# Refining a nanobody against a regulator of nucleoside diphosphate kinase

The surface this nanobody covers is largely hydrophobic: leucines, prolines, an isoleucine and a tyrosine, drawn from loops, helices and strands and interspersed with polar groups. It belongs to the regulator of nucleoside diphosphate kinase from *Rubripirellula obstinata*. None of these binders has been made or assayed, and every structure and outcome is computed.

Target sequence: MLPDIITMNSTIELIDLDRDESETLTLVYPDEASSAEGKLSILSPLGSELLGRRVGESVTLHLLQRETRKRVQKVAFQPERVGAFNL

Starting nanobody (VHH): QVQLVESGGRLVQTGGSLRLSCAASGDTFSLYAMGWFRQAPGKEREFVAAIRWSNGRTYYADSVAGRFTISRDNAKNTVALQMNSLKPEDTAIYYCAAANILSSILTEWYWGQGTQVTVSS

Residues are numbered sequentially along each chain, without an antibody numbering scheme. Each round makes substitutions in the parent, the best design so far, and compares the variant with it.

In the starting model, the nanobody surrounds the target's Leu43 with Tyr32 from CDR1, Phe47 from the framework, Ala50, Arg52 and Tyr59 from CDR2, and Trp109 from CDR3. The framework also meets the target's Tyr29, Pro30 and Asp31, while CDR3 reaches its Leu40, Pro45, Leu46 and Leu63.

## Round 1: Y59R+T107L

The predicted interface for Y59R+T107L is likely far worse than the parent's. In the parent, Tyr59 of CDR2 rests against the target's Ile42, Leu43 and Leu51, while Thr107 of CDR3 only grazes the target's Leu43, Ser44 and Pro45. The variant cannot be placed reliably on the target. Trading an aromatic ring for a charge beside three hydrophobic residues is a plausible cause, but this round cannot separate the substitutions. Neither is kept.

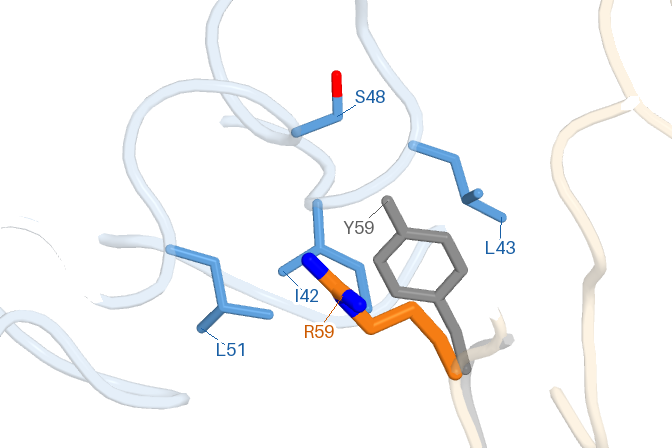
Y59R, with the variant laid onto the parent's pose near the target's Ile42, Leu43, Ser48 and Leu51; in close-ups the old side chain is gray, the new one orange and target residues blue. In every panel, a dashed line is a polar contact in that particular model; the description keeps to bonds found in a majority of the models.

## Round 2: S103H

Modelled in complex with the target, the S103H variant is seemingly a weaker binder. Ser103 in CDR3 only brushes the target's Pro45 and Leu63, and with histidine there, no dependable binding pose emerges. Such light contacts do not explain the loss, though the larger ring may disturb the loop. Serine stays.

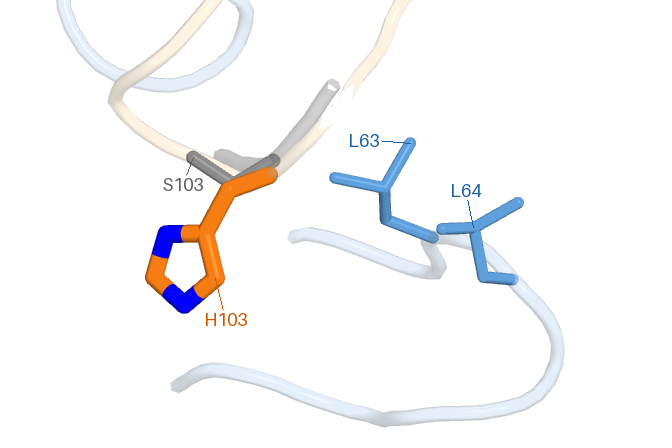
S103H beside the target's Leu63 and Leu64.

## Round 3: I105Y

If I105Y is tested, it is expected to come out ahead of the parent. Ile105 in CDR3 packs against the target's Leu40 and Leu46. Tyrosine keeps both, extends the packing to the target's Glu23 and Leu25, and hydrogen-bonds to Glu23 and Lys70 on the target's strands. It probably suits this spot because its ring covers the leucines while its hydroxyl reaches the charged residues beyond. I105Y becomes the parent.

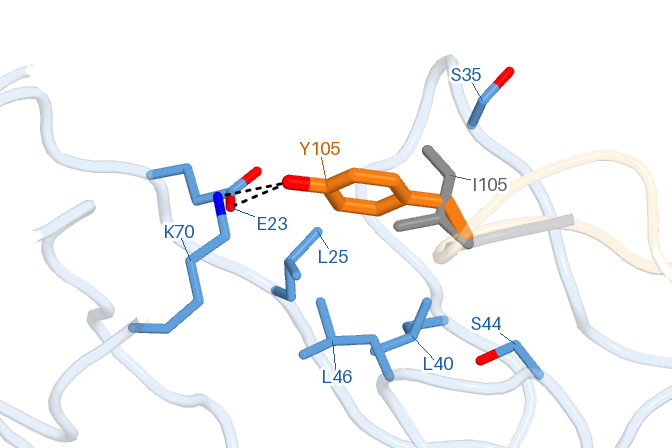
I105Y among target residues including Glu23, Leu25, Leu40, Leu46 and Lys70.

## Round 4: S104V

It would seem from the model that S104V leaves affinity for the target higher. Ser104 in CDR3 forms a backbone-to-backbone hydrogen bond with the target's Leu46. Valine preserves that bond and adds packing against the target's Leu63. The gain probably comes from burying a compact, nonpolar side chain without displacing the main chain. S104V is carried forward alongside I105Y.

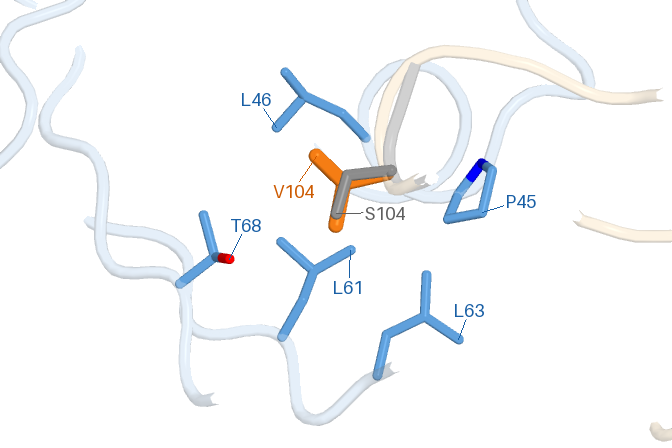
S104V with the target's Pro45, Leu46, Leu61, Leu63 and Thr68.

## Round 5: R52Y

R52Y is likely a major setback for predicted binding. Arg52 in CDR2 does two jobs, lying against the target's Leu43 and hydrogen-bonding to the target's Ser48. With tyrosine, the prediction settles on no trustworthy complex. A rigid ring may be unable to match the way arginine's long, flexible chain serves both partners. Arg52 is retained.

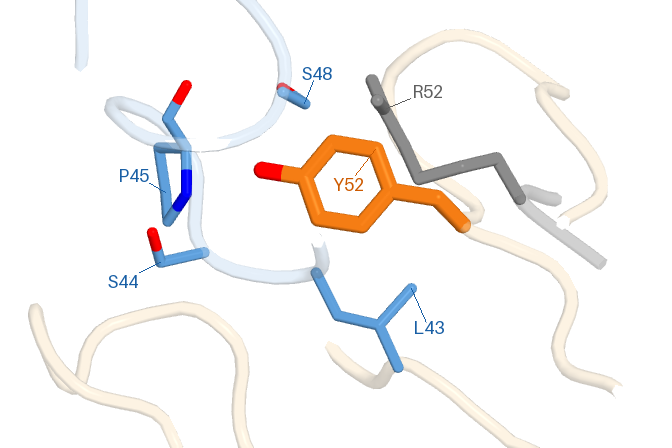
R52Y near the target's Leu43, Ser44, Pro45 and Ser48.

## Round 6: I101V+Y105G

Benchmarked against the parent, the I101V+Y105G variant ranks far lower for predicted binding. Both positions lie in CDR3. Val101 meets the target's Pro45 and Leu63, just as isoleucine does. Gly105, however, gives up tyrosine's hydrogen bonds and packing, and merely skims the target's Leu40 and Ser44. The contacts point to the missing tyrosine, although the pairing leaves that an inference. The parent stands.

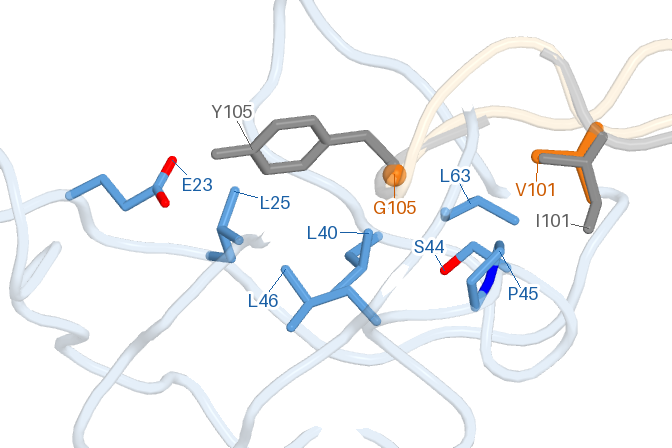
I101V+Y105G with target residues including Glu23, Leu25, Leu40, Pro45, Leu46 and Leu63.

## Round 7: S103L

For S103L, the computed interface is likely much poorer than the parent's. In this parent, Ser103 of CDR3 lightly touches the target's Pro45 and Leu64, and leucine makes no lasting contact at all. That small change does not account for so large a drop. As with histidine, added bulk may alter the loop that presents Val104 and Tyr105. The substitution is dropped.

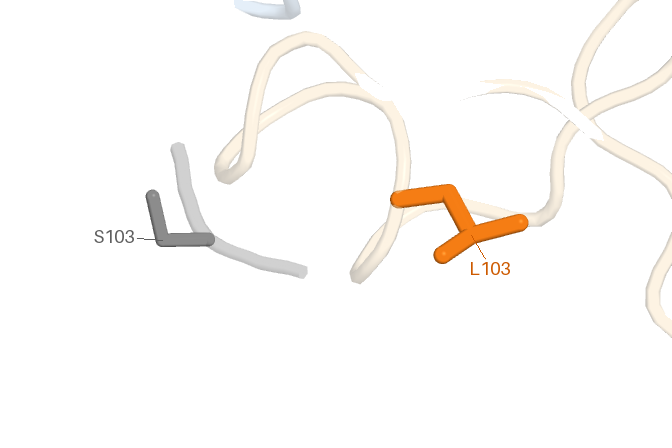
S103L, with the parent laid onto the variant's pose and no target residue close enough to be drawn.

## Round 8: A50L+V104M

The A50L+V104M variant, modelled with the target, is seemingly a much weaker binder. Ala50 in CDR2 sits against the target's Leu43, and Val104 in CDR3 engages the target's Leu46 and Leu63. Both replacements are hydrophobic but larger, and the variant has no convincing pose. Crowding at either position could be responsible. Both substitutions are discarded.

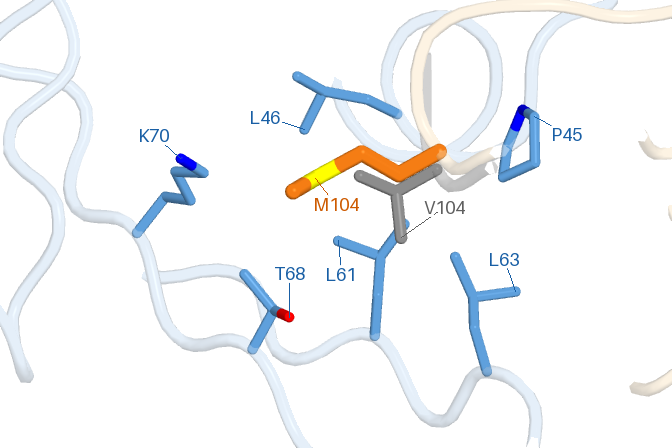
V104M near target residues including Leu46, Leu61, Leu63 and Thr68.

## Round 9: Y105V

Put to the test, Y105V is predicted to fall far behind the parent. Valine at this CDR3 position still packs against the target's Leu40 and Leu46, as the original isoleucine does, but loses the target's Glu23, Leu25 and Lys70. This single substitution isolates the value of Tyr105 and suggests that covering the nearest leucines is not enough. Tyrosine stays.

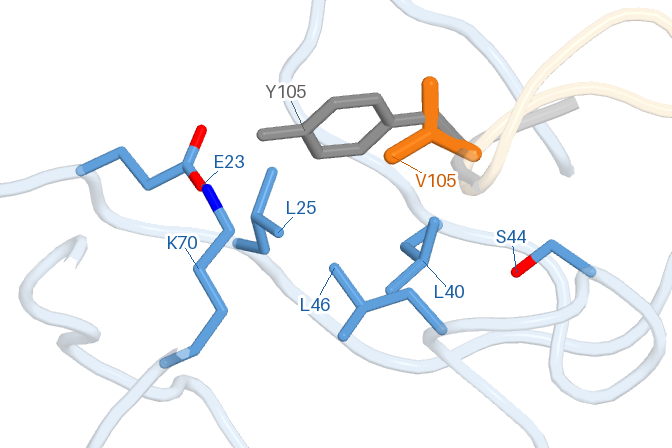
Y105V with target residues including Glu23, Leu25, Leu40, Leu46 and Lys70.

## Round 10: S103E+Y105F

S103E+Y105F would seem to leave predicted affinity much lower. In CDR3, Glu103 trades serine's faint contacts for no consistent ones. Phe105 packs against the target's Leu25 and Leu40, but loses the target's Leu46 and, lacking a hydroxyl, the hydrogen bonds to the target's Glu23 and Lys70. The hydroxyl may well matter, but larger residues at position 103 have also fared badly alone, so the blame cannot be assigned. Neither substitution is adopted.

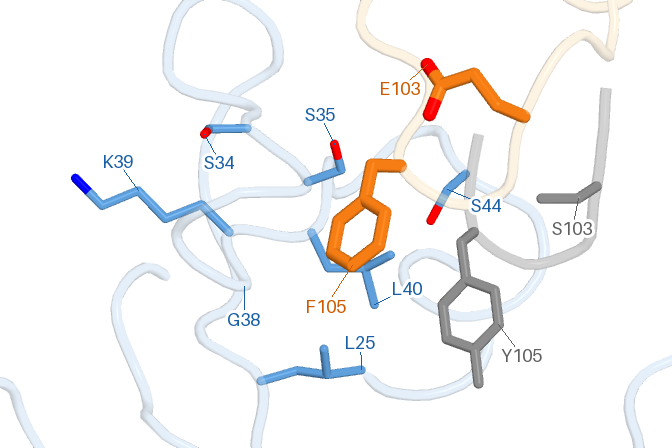
S103E+Y105F with target residues including Leu25, Ser35, Leu40 and Ser44.

## Round 11: W109I

By prediction, W109I is likely a large step backward. Isoleucine at this CDR3 position touches the target's Pro30 and Leu43, as tryptophan does, but the surrounding interface shifts. The nanobody's Phe47 loses the target's Pro30, and its Ala50 loses the target's Leu43, which its Phe37 now meets. Its Tyr32 exchanges a hydrogen bond to the target's Leu43 backbone for one to the target's Ser48. Its Glu44 also comes near the like-charged Glu32 of the target.

The broad indole ring may therefore help seat the whole nanobody. Trp109 is kept.

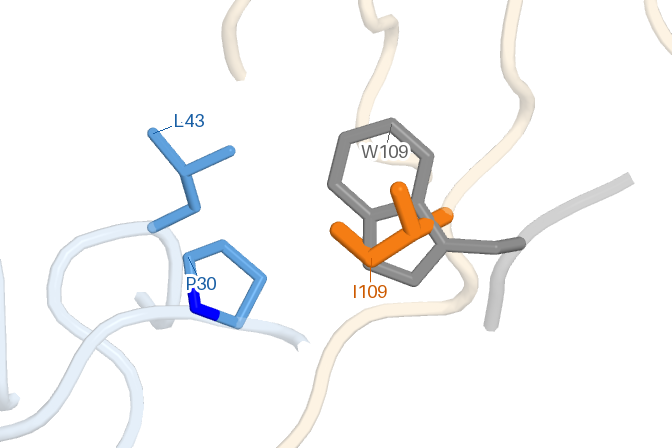
W109I beside the target's Pro30 and Leu43.

## Round 12: A50R

Set against the parent, the A50R variant ranks far lower for computed binding. Ala50 in CDR2 offers only a methyl group to the target's Leu43, and arginine there yields no credible pose. Together with the variant carrying A50L, this suggests there is little room to grow, and burying a charge could add to the cost. Alanine remains.

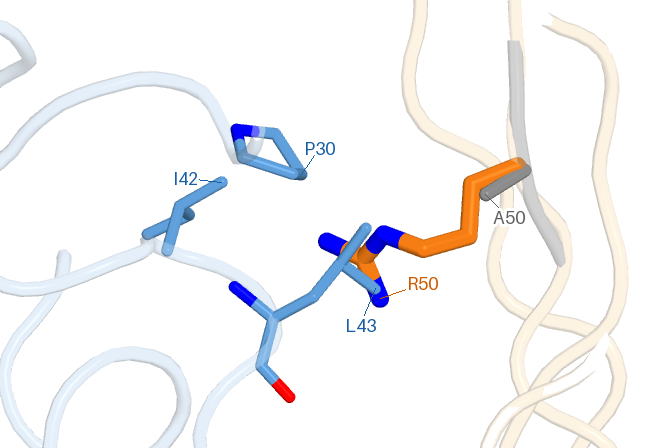
A50R, with the variant laid onto the parent's pose near the target's Pro30, Ile42 and Leu43.

## Round 13: I101V+T107L

The modelled interface for I101V+T107L is likely better than the parent's. In CDR3, Val101 retains the target's Pro45 and Leu63. Leu107 turns threonine's glancing contact into packing against the target's Leu43 and Ser44, although the nanobody's Trp109 loses the target's Pro30. Fuller hydrophobic cover of Leu43 is a plausible explanation, but neither substitution is tested alone. The pair joins I105Y and S104V in the new parent.

Each has appeared before in a losing pair, which casts further suspicion on Y59R and Y105G. A poor result for a pair need not condemn both members.

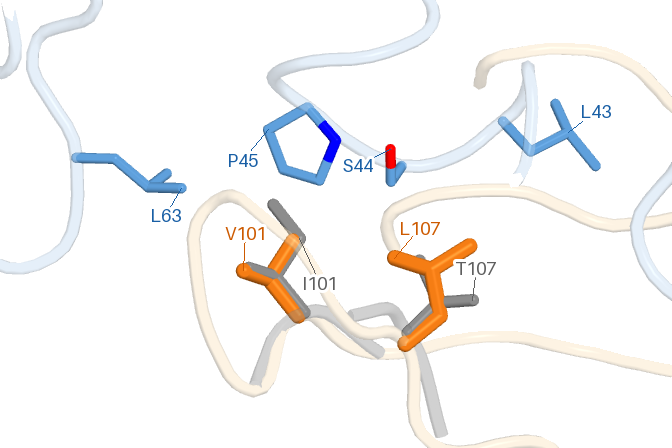
I101V+T107L with the target's Leu43, Ser44, Pro45 and Leu63.

## Round 14: L106N

In the modelled complex, the L106N variant is seemingly no different as a binder. Leu106 in CDR3 scarcely reaches the target's Ser44, whereas asparagine hydrogen-bonds to the target's Ser35. A new hydrogen bond may bring little when it merely replaces bonds to water. The parent keeps leucine.

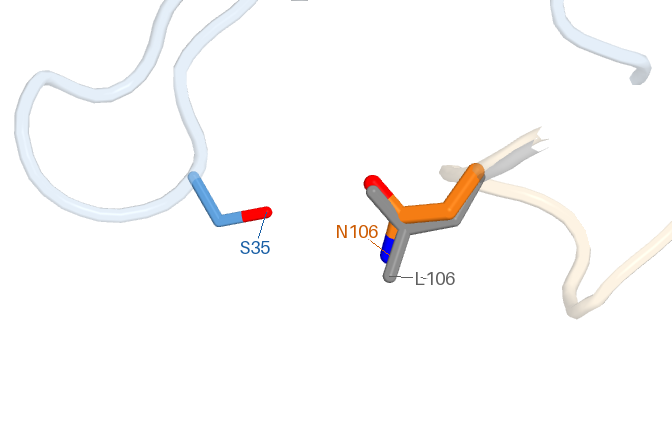
L106N beside the target's Ser35.

## Round 15: S103D

If tested, S103D is expected to come out about level with the parent. Like serine, aspartate at this CDR3 position only skirts the target's Pro45, Leu63 and Leu64. The nanobody's Ala33 gains contact with the target's Leu43, to no evident benefit. Short, polar side chains seem tolerated here, although aspartate is tried in a different parent from the larger ones. Serine is retained.

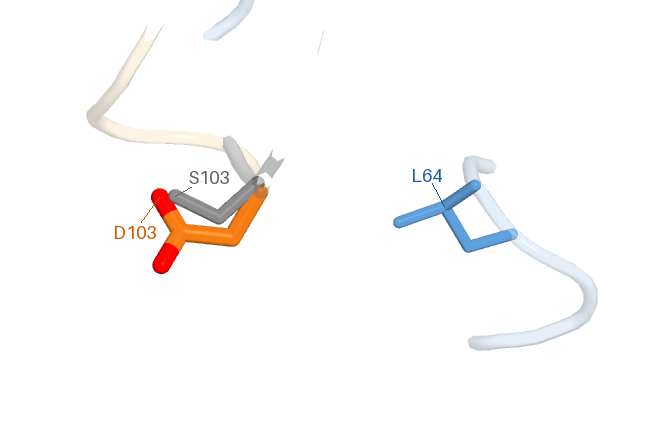
S103D next to the target's Leu64.

## Round 16: R52D+W53R

The calculations suggest that R52D+W53R leaves affinity lower. In CDR2, Asp52 loses arginine's packing on the target's Leu43 and its hydrogen bond to the target's Ser48, which it now hardly reaches. Neither tryptophan nor arginine at position 53 holds a contact. The nanobody's Trp109 regains the target's Pro30, but its Phe37 loses that proline, and its Tyr32 loses the target's Pro45 and the bond to the target's Leu43 backbone.

Losing Arg52 is the likelier cause, in line with R52Y, though W53R may contribute. The parent is unchanged.

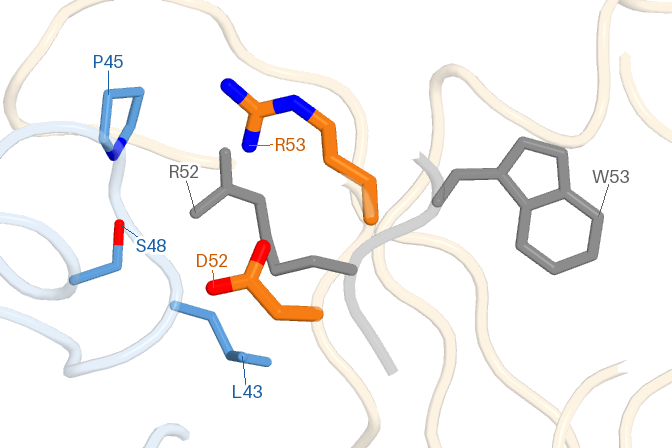
R52D+W53R near the target's Leu43, Pro45 and Ser48.

## The resulting design

The best design overall carries I101V+S104V+I105Y+T107L, all in CDR3. It is predicted to bind far better than the starting nanobody, and its interface is modelled with confidence.

Final sequence: QVQLVESGGRLVQTGGSLRLSCAASGDTFSLYAMGWFRQAPGKEREFVAAIRWSNGRTYYADSVAGRFTISRDNAKNTVALQMNSLKPEDTAIYYCAAANVLSVYLLEWYWGQGTQVTVSS

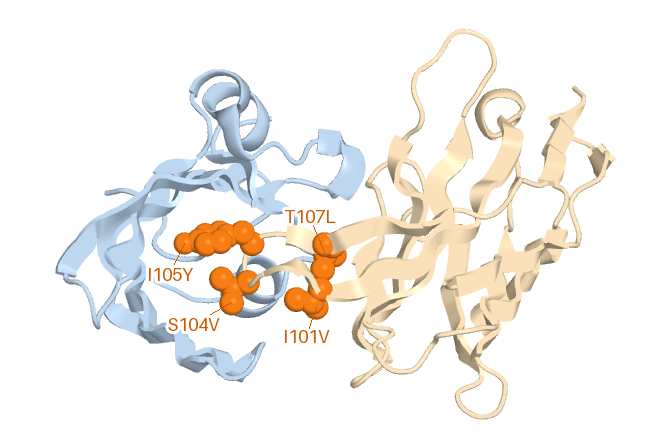
The whole final complex, with the target pale blue, the nanobody pale orange and the side chains that differ from the start as orange spheres.

## What this target wants from a binder

The predictions favor a close, mostly nonpolar enclosure of the target's Leu43. On the nanobody, that means a small Ala50, aromatic Tyr59 and Trp109, and an Arg52 long enough to bond with the target's Ser48. Leu107 adds to this enclosure and is favored together with Val101. The nanobody's Tyr32 bonds to the Leu43 backbone, while its framework residues Phe37, Phe47, Tyr60 and Asp62 hold the target's Tyr29 to Asp31, though none of these is varied.

In CDR3, the models favor a compact hydrophobic residue at 104. Valine keeps the backbone bond to the target's Leu46 and, in the final design, packs against the target's Leu61, Leu63 and Thr68. At 105 they favor tyrosine, with its ring on the target's Leu25, Leu40 and Leu46 and hydrogen bonds to the target's Glu23 and Lys70.

Nanobody position 106 appears to accept leucine or asparagine, and 103 is best left short and polar. The predictions argue against bulk at 50 or 103, against shrinking 105 or 109, and against replacing Arg52 or, less certainly, Tyr59.